The starting design is a nanobody with no well-defined position on its target, the acyl carrier protein of Fructilactobacillus. All structures and effects on binding described here are computed, and are best read as plausible estimates rather than measurements.

Target sequence: MDDKKVFLSVVQTVCNQFNVDAALVSPKTDFNKDLGADFVDLAKFIVEIEDEFGDVIPNDAAERIQTVNDLVNVIVESTNKKRKK

Starting nanobody: EVQLVESGGGLVQPGGSLTLSCAASGFISSIPLIAWYRQAPGKKRELVAAITRSGLLMYMDSVKGRFTISRDNAKNSVYLQMNSLRAEDTAVYYCARYNLRRDEFDSWGQGTLVTVSS

Structure prediction before any mutation:
Amino acid sequence: MDDKKVFLSVVQTVCNQFNVDAALVSPKTDFNKDLGADFVDLAKFIVEIEDEFGDVIPNDAAERIQTVNDLVNVIVESTNKKRKK
Amino acid sequence: EVQLVESGGGLVQPGGSLTLSCAASGFISSIPLIAWYRQAPGKKRELVAAITRSGLLMYMDSVKGRFTISRDNAKNSVYLQMNSLRAEDTAVYYCARYNLRRDEFDSWGQGTLVTVSS
């Protein structure tokens, strides 16, 4: 899946869940520091992402996801691996 | 309607271990997020650990490295393995189902008491 398509979809989900303007969301946007996401907020967000993209988030990746770009990279890597194999 | 039943609580010495179980009456594999909460006497209920439908694991800081949440879809159960127990872990432990449409935990078990005392 294209990096831009993944980014835009993630941004749309961020805006819907956190009630923020898309113009204020960037790859550097931090879920905790910038959006105030707690444990439950992030878990809900991940469930929405998996509903859209499938099982693209490895079990060991959740602790590494701090920013929007972190999540986009995880999704892109997972999607690329499935297509190449 | 999904019903949840906790079990496995008891009295244990500091440093000891317990395994809590949460049995579901419905399909646990379709539940987006299942969590363990605990409530100590006179305290607010607090989130301890959670597991997503895909198997992603989450823990509060004070239990990381000591507690392990897991799921067995064939037995329709979620488990909380508690090791290196401390007095501050004493609480009633609840498992709960998150309802994505309602944006709330809307199904709770009755609770199982864990007491950590010498």

Residues are numbered sequentially along each chain, not by an antibody scheme. Every swap is in the binder and is judged against the working design, the best one so far.

Round 1 makes the swap Leu100Lys in CDR3, and predicted affinity is higher. The nanobody now takes a defined position, with Lys100 forming salt bridges to target Glu48 and Asp51. These acids lie about one helical turn apart, and a positive side chain that reaches both plausibly supplies an anchor that leucine cannot. This variant becomes the working design.

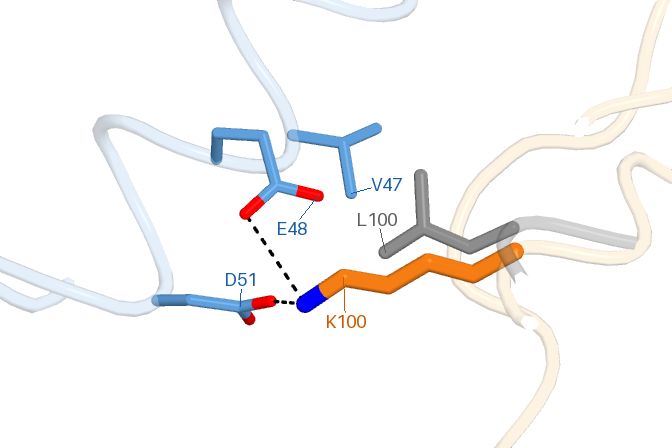
Leu100Lys, with the old side chain in gray, the new one in orange, and target Val47, Glu48 and Asp51 in blue. Each close-up shows one of several predicted models, with close polar atoms joined by dashes; the text counts only contacts that most of the models share.

In round 2, Lys100Arg leaves predicted affinity essentially unchanged. Arginine keeps both salt bridges and also lies against target Val47 and Asp51, while binder Leu56 reaches target Ala62. The added contact brings no clear benefit, suggesting that the shared positive charge is what matters here. Lys100 stays.

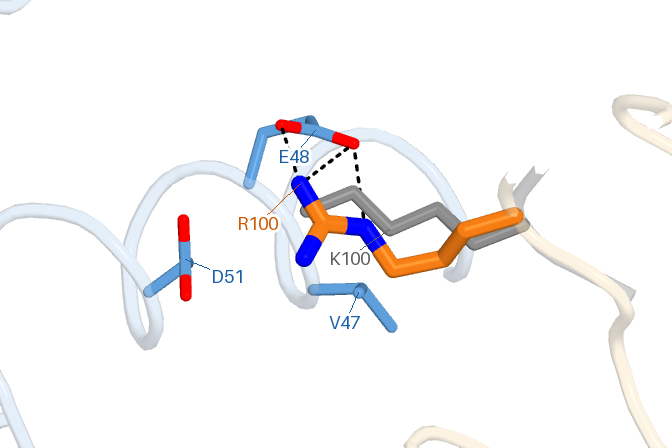
Lys100Arg beside target Val47, Glu48 and Asp51.

Round 3 introduces Thr52Phe in CDR2, giving much higher predicted affinity. Threonine touches and hydrogen-bonds to target Glu50. Phenylalanine gives up that bond but keeps the contact, and extends across target Ala43, Ile46 and Val47. Covering this nonpolar helix face with a broad ring probably outweighs the lost polar bond. Nearby, binder Leu56 leaves target Ile46, and the backbones of binder Gly55 and Leu57 bond to target Asn59, replacing Leu57's main-chain pairing with that residue. Phe52 is carried forward.

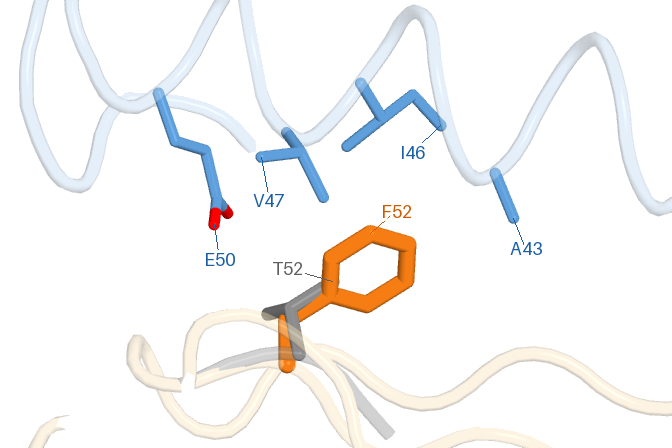
Thr52Phe with target Ala43, Ile46, Val47 and Glu50.

Round 4 combines Leu56Pro, Tyr59Ala and Asp103Glu; predicted affinity is much lower. Pro56 still touches target Ile57 but not Asn59, which also loses its bonds to binder Gly55 and Leu57, perhaps because proline constrains the loop. Glu103 retains a backbone hydrogen bond to target Lys44 but loses the salt bridge. Ala59 trades a glancing contact with target Phe39 for a backbone bond to target Glu63. No single swap can be blamed, and none is kept.

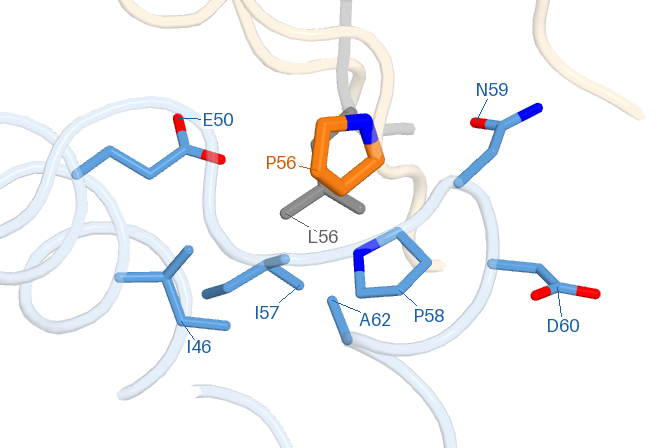
Leu56Pro with nearby target residues, including Ile57, Pro58 and Asn59.

With Ser54Lys in round 5, predicted affinity is lower. Serine in this CDR2 position hydrogen-bonds to target Glu50 and touches target Asp55. Lysine keeps only the latter contact and forms no salt bridge, while binder Gly55 loses its bond to target Asn59. Nearby acids are apparently not enough to make a positive charge useful, and Ser54 remains.

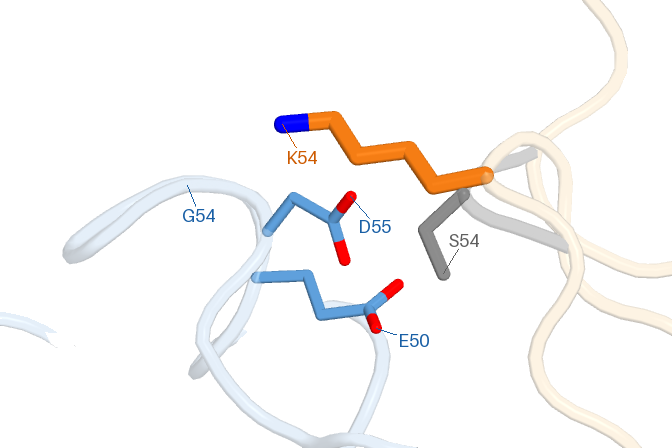
Ser54Lys near target Glu50, Gly54 and Asp55.

Round 6 tests Phe52Leu, which lowers predicted affinity. Leucine holds on to target Ile46 and Val47 but no longer reaches Ala43 or Glu50. In CDR3, Tyr98 loses contact with target Val47, and Asp103 loses its backbone bond to target Lys44. Position 52 seems to need the breadth of the ring as well as its hydrophobicity, so phenylalanine stays.

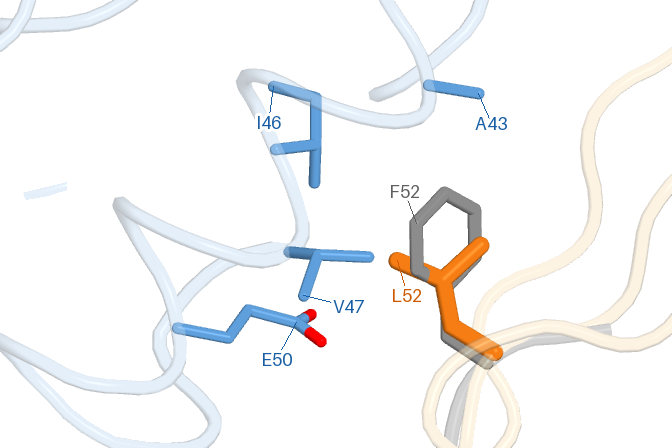
Phe52Leu against target Ala43, Ile46, Val47 and Glu50.

Ser54Lys, Leu56Phe and Phe105Val come together in round 7, and predicted affinity is much lower. In the working design, Ser54 bonds to target Glu50, Leu56 rests on target Ile57 and Asn59, and Phe105 grazes target Val40. The variant cannot be placed reliably, so it has no contacts to interpret. Ser54Lys is unfavorable alone, but the share of the other swaps is unknown. All are dropped.

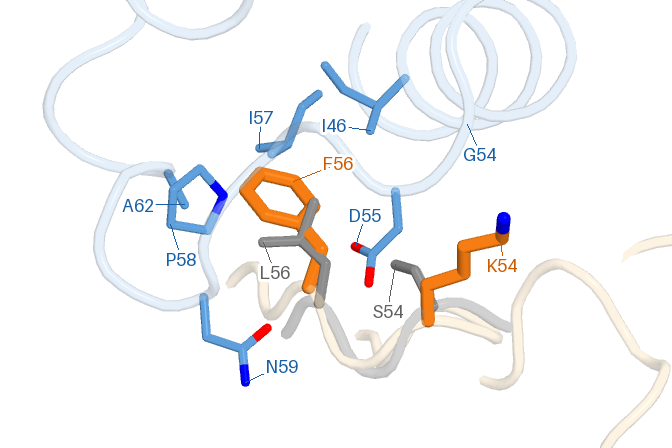
Leu56Phe and Ser54Lys with target residues including Asp55, Ile57 and Asn59.

Round 8 applies Leu57Arg, Lys100Arg and Asp103Asn, with predicted affinity about the same. Arg57 keeps the backbone bond to target Asn59. Arg100 preserves its salt bridges and adds contact with target Val47 and Glu48, whereas neutral Asn103 loses the salt bridge to target Lys44. Elsewhere, binder Lys64 gains a salt bridge to target Glu63, and binder Arg53 loses one to target Asp51. Gains and losses may cancel, and the working design stands.

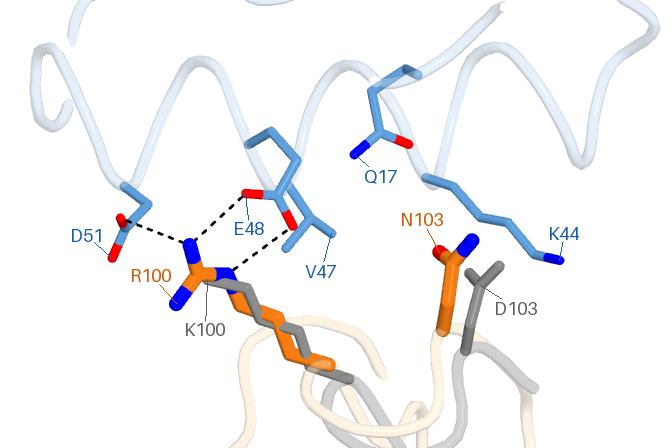
Lys100Arg and Asp103Asn with target residues including Lys44, Val47, Glu48 and Asp51.

In round 9, the CDR3 swap Tyr98His gives lower predicted affinity. Both rings contact target Lys44 and Val47, but with histidine the salt bridge from binder Asp103 to target Lys44 disappears. The larger tyrosine may cover this surface better or help hold the lysine in place. Tyr98 is retained.

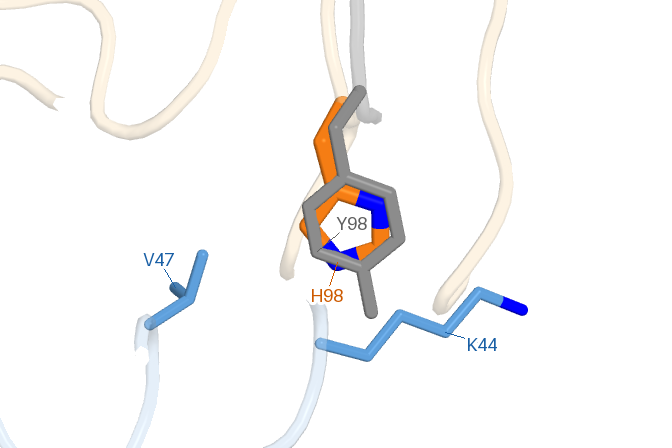
Tyr98His beside target Lys44 and Val47.

Round 10 makes the swap Ser54Arg, and predicted affinity is lower. Arginine lies against target Glu50 and Asp55 without forming a salt bridge to either, and serine's hydrogen bond to Glu50 is gone. As with lysine, a long basic side chain appears poorly suited to this part of the loop, and it is not adopted.

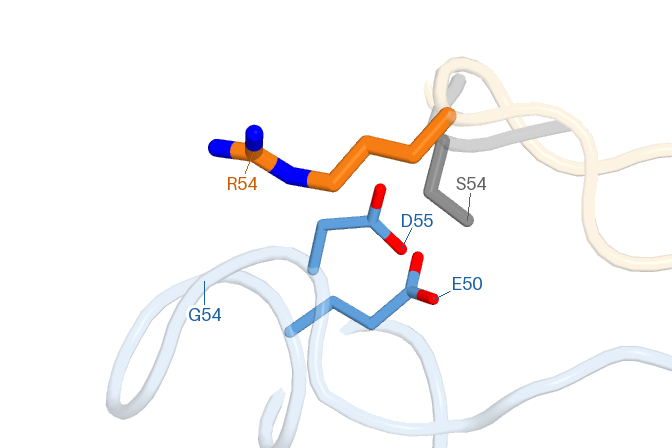
Ser54Arg near target Glu50, Gly54 and Asp55.

Round 11 combines Pro32Ser, Ser54Gly and Lys100Arg; predicted affinity is higher. Ser32 in CDR1 touches target Val47, as proline does. Binder Gly54 bonds to target Glu50 through its backbone, replacing serine's side-chain bond, and Arg100 adds contact with target Val47 and Glu48 while keeping both salt bridges.

The rest of CDR2 adjusts too. Binder Arg53 moves its salt bridge from target Asp51 to Asp55 and bonds to the backbone of target Glu50, binder Ala50 meets target Phe39, and the bonds to target Asn59 gained in round 3 are lost. Glycine may let the loop settle closer, but the swaps cannot be separated, and Lys100Arg alone is neutral in round 2. All three enter the working design.

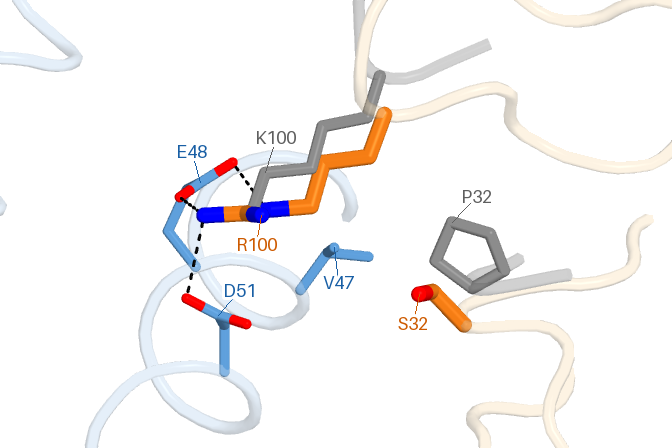
Lys100Arg and Pro32Ser with target Val47, Glu48 and Asp51.

With Gly54Asn in round 12, predicted affinity is much lower. Asparagine hydrogen-bonds to both target Glu50 and Asp55, in place of glycine's backbone bond. However, binder Arg53 loses its links to those same residues, and binder Ala50 leaves target Phe39. The new side chain seems to make its own bonds at the expense of the surrounding loop. Glycine stays.

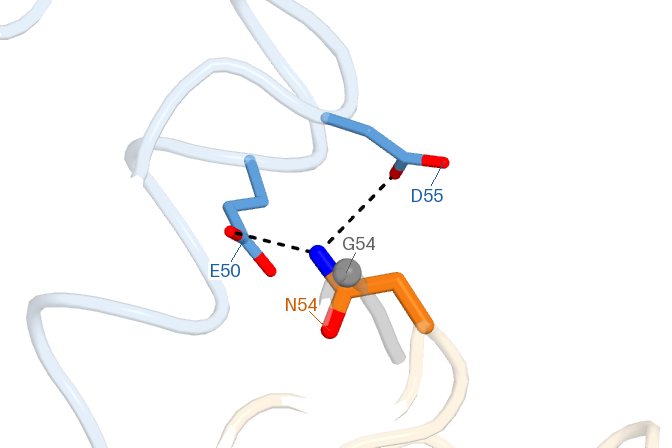
Gly54Asn beside target Glu50 and Asp55.

Round 13 brings Leu57Val, Tyr59Trp and Arg100Ser, which together give much lower predicted affinity. Ser100 only brushes target Val47, Glu48 and Asp51, and both salt bridges vanish. Val57 lacks leucine's main-chain pairing with target Asn59, while Trp59, like tyrosine, hardly reaches target Phe39. Binder Arg53 and Gly54 also lose their bonds to target Glu50. The missing charge is a likely contributor, though it is not isolated here, and the set is discarded.

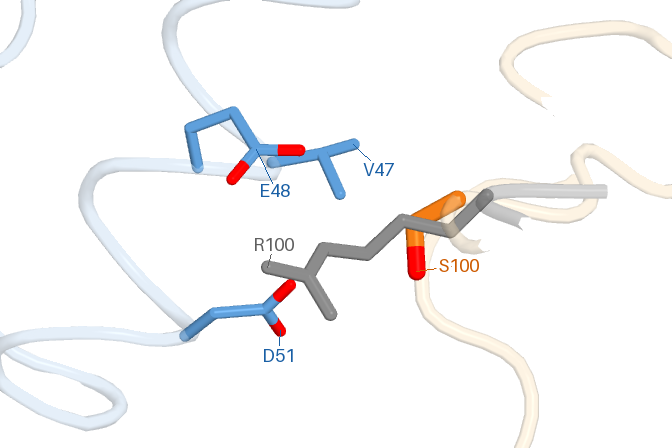
Arg100Ser with target Val47, Glu48 and Asp51.

In round 14, Ile31Tyr makes no appreciable difference to predicted affinity. Neither residue at this CDR1 position keeps a lasting contact with the target, which probably explains why a larger ring is tolerated yet adds nothing. The working design keeps Ile31.

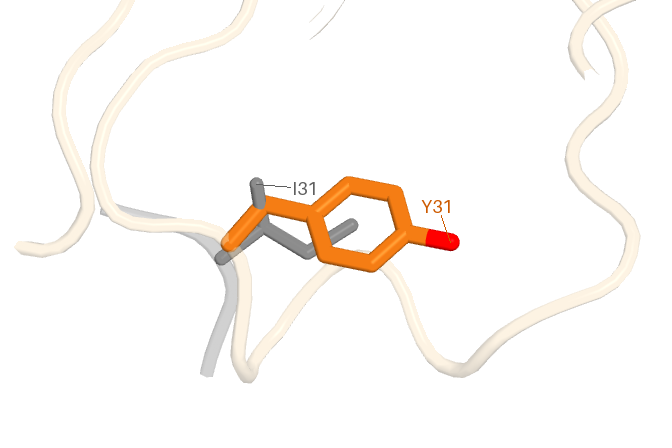
Ile31Tyr, with no target residue close enough to be drawn.

Round 15 tests Arg100Tyr, and predicted affinity is much lower. Tyrosine still lies against target Val47, Glu48 and Asp51, but offers the two acids hydrogen bonds instead of salt bridges. Because this lone swap keeps the same partners, it is the clearest sign that bulk and hydrogen bonding cannot replace positive charge here. Arg100 remains.

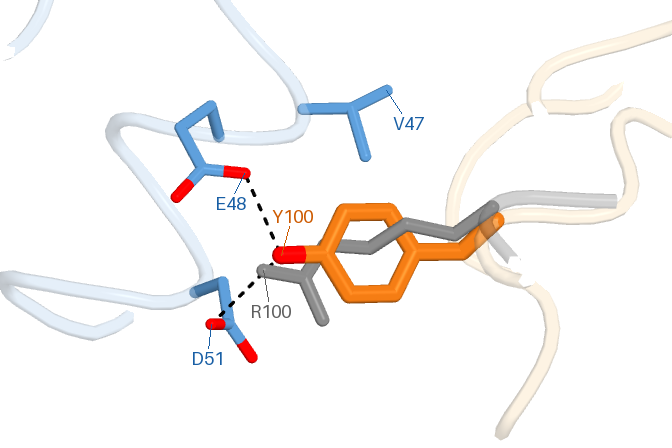
Arg100Tyr against target Val47, Glu48 and Asp51.

Leu33Asp, Leu57Phe and Tyr59Glu make up round 16, with much lower predicted affinity. The nanobody sits differently on the target. Leu33 covers target Ala43 and Val47, whereas Asp33 has no stable partner. Phe57 leaves target Asn59 for a backbone bond to target Asn32 and contact with target Arg64, Ile65 and Gln66, and Glu59 forms a salt bridge with that arginine. A charge facing the nonpolar patch may disfavor the previous position, although the other swaps could also drive the move. None is carried forward.

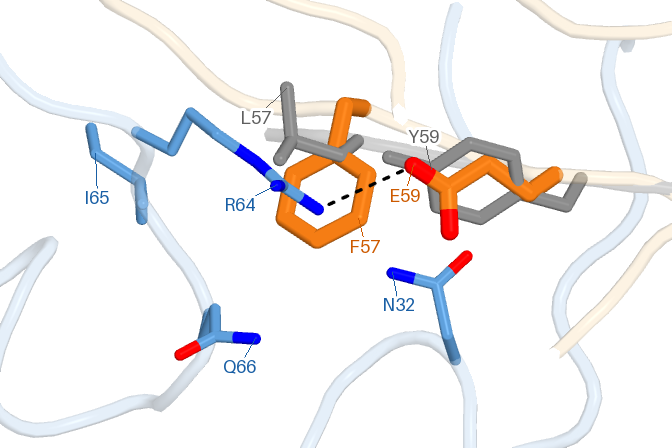
Leu57Phe and Tyr59Glu near target Asn32, Arg64, Ile65 and Gln66, with the old binder laid onto the new pose.

Round 17 joins Phe52His, Gly54Ser and Asp103Asn; predicted affinity is much lower. His52 touches target Ala43, Ile46 and Val47 as phenylalanine does, but presents a more polar ring to them. Ser54 bonds to target Glu50, while binder Arg53 loses its bonds to target Glu50 and Asp55, and binder Ala50 leaves target Phe39. Asn103 exchanges the salt bridge to target Lys44 for a backbone bond. Each change could contribute, and the working design is unchanged.

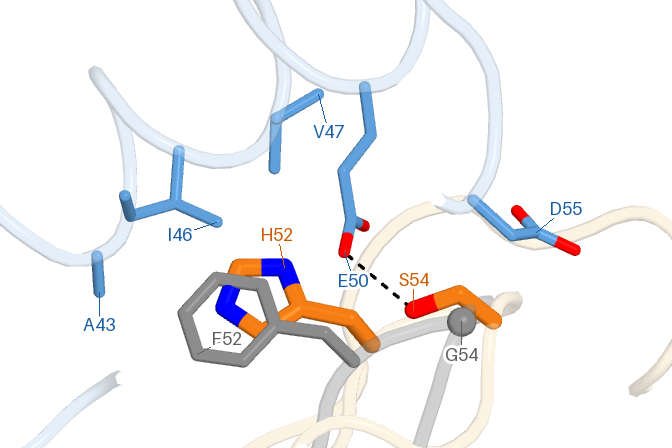
Phe52His and Gly54Ser with target Ala43, Ile46, Val47, Glu50 and Asp55.

In round 18, Ser32Pro, Leu57Arg and Asp103Asn lower predicted affinity. Pro32 still touches target Val47, and Arg57 still bonds to target Asn59, though no longer main chain to main chain. Asn103 again forfeits the salt bridge to target Lys44. The contacts that binder Ala50 and Arg53 gain in round 11 disappear even with Gly54 present, so glycine alone apparently does not secure that arrangement. These swaps are set aside.

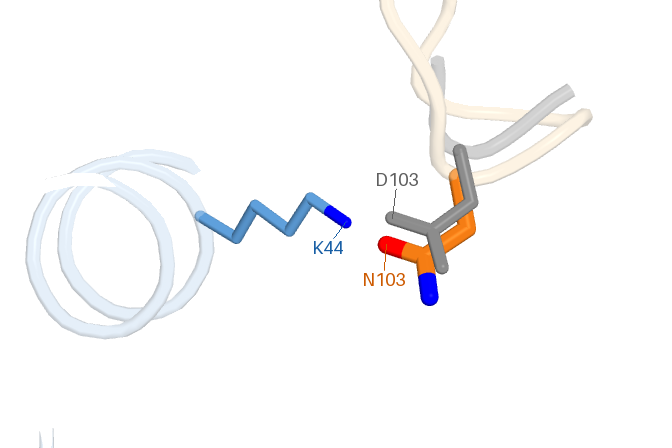
Asp103Asn beside target Lys44.

Round 19 applies Ser29Pro, Phe52Leu and Gly54Ser, and predicted affinity is much lower. Position 29 has no persistent target contact before or after. Leu52 loses target Ala43, as in round 6. Ser54 bonds to target Glu50 and touches Asp55, while binder Arg53 loses its bonds to both and binder Ala50 leaves target Phe39. Reduced nonpolar coverage and a rearranged loop may add up, though an effect of proline cannot be excluded. The variant is not kept.

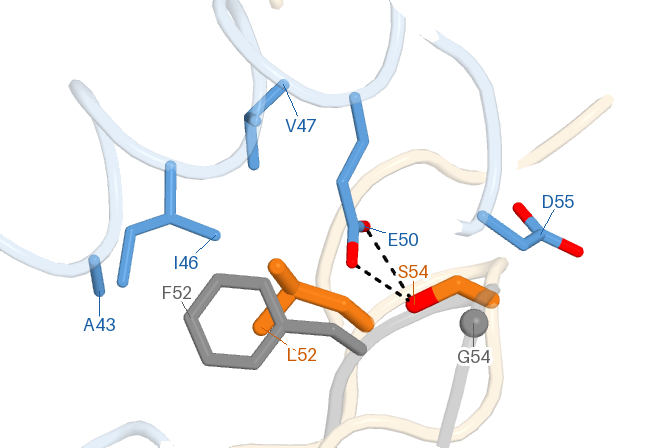
Phe52Leu and Gly54Ser with target Ala43, Ile46, Val47, Glu50 and Asp55.

The best design overall is that of round 11. It differs from the start by Pro32Ser, Thr52Phe, Ser54Gly and Leu100Arg, has much higher predicted affinity, and forms a confidently modelled interface.

Final sequence: EVQLVESGGGLVQPGGSLTLSCAASGFISSISLIAWYRQAPGKKRELVAAIFRGGLLMYMDSVKGRFTISRDNAKNSVYLQMNSLRAEDTAVYYCARYNRRRDEFDSWGQGTLVTVSS

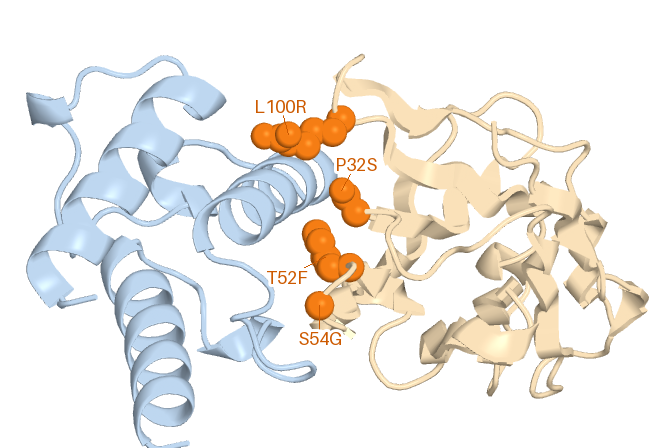
The whole final complex, with the target in pale blue, the binder in pale orange, and side chains that differ from the start as orange spheres.

The predictions favor a binder that covers the nonpolar helix face formed by target Ala43, Ile46 and Val47 and matches the charges around it. Binder position 52 does best with a broad nonpolar ring, phenylalanine outperforming threonine and leucine, with Leu33 alongside. Position 100 calls for a long positive side chain, lysine or arginine, to pair with target Glu48 and Asp51. Tyrosine is preferred to histidine at 98, against target Lys44 and Val47. Binder Asp103 supplies the opposite charge to that lysine, although its contribution is never tested alone.

At position 54 the predictions favor a very small residue. In the best design, glycine together with Ser32 and Arg100 accompanies a loop arrangement in which binder Arg53 engages target Glu50 and Asp55. Binder Leu47, Ala50, Met58 and Met60 gather around target Phe39, while binder Leu56 rests on target Ile57, Ala61 and Ala62, and the Leu57 backbone pairs with target Asn59.

The changes to avoid are a neutral residue at 100, a smaller one at 52, and anything larger than serine at 54. A polar ring at 52, a charge at 33 and proline at 56 are also suspect, on the weaker evidence of combined swaps. An added hydrogen bond is no assurance of higher predicted affinity when it costs a salt bridge or a neighbor's contacts.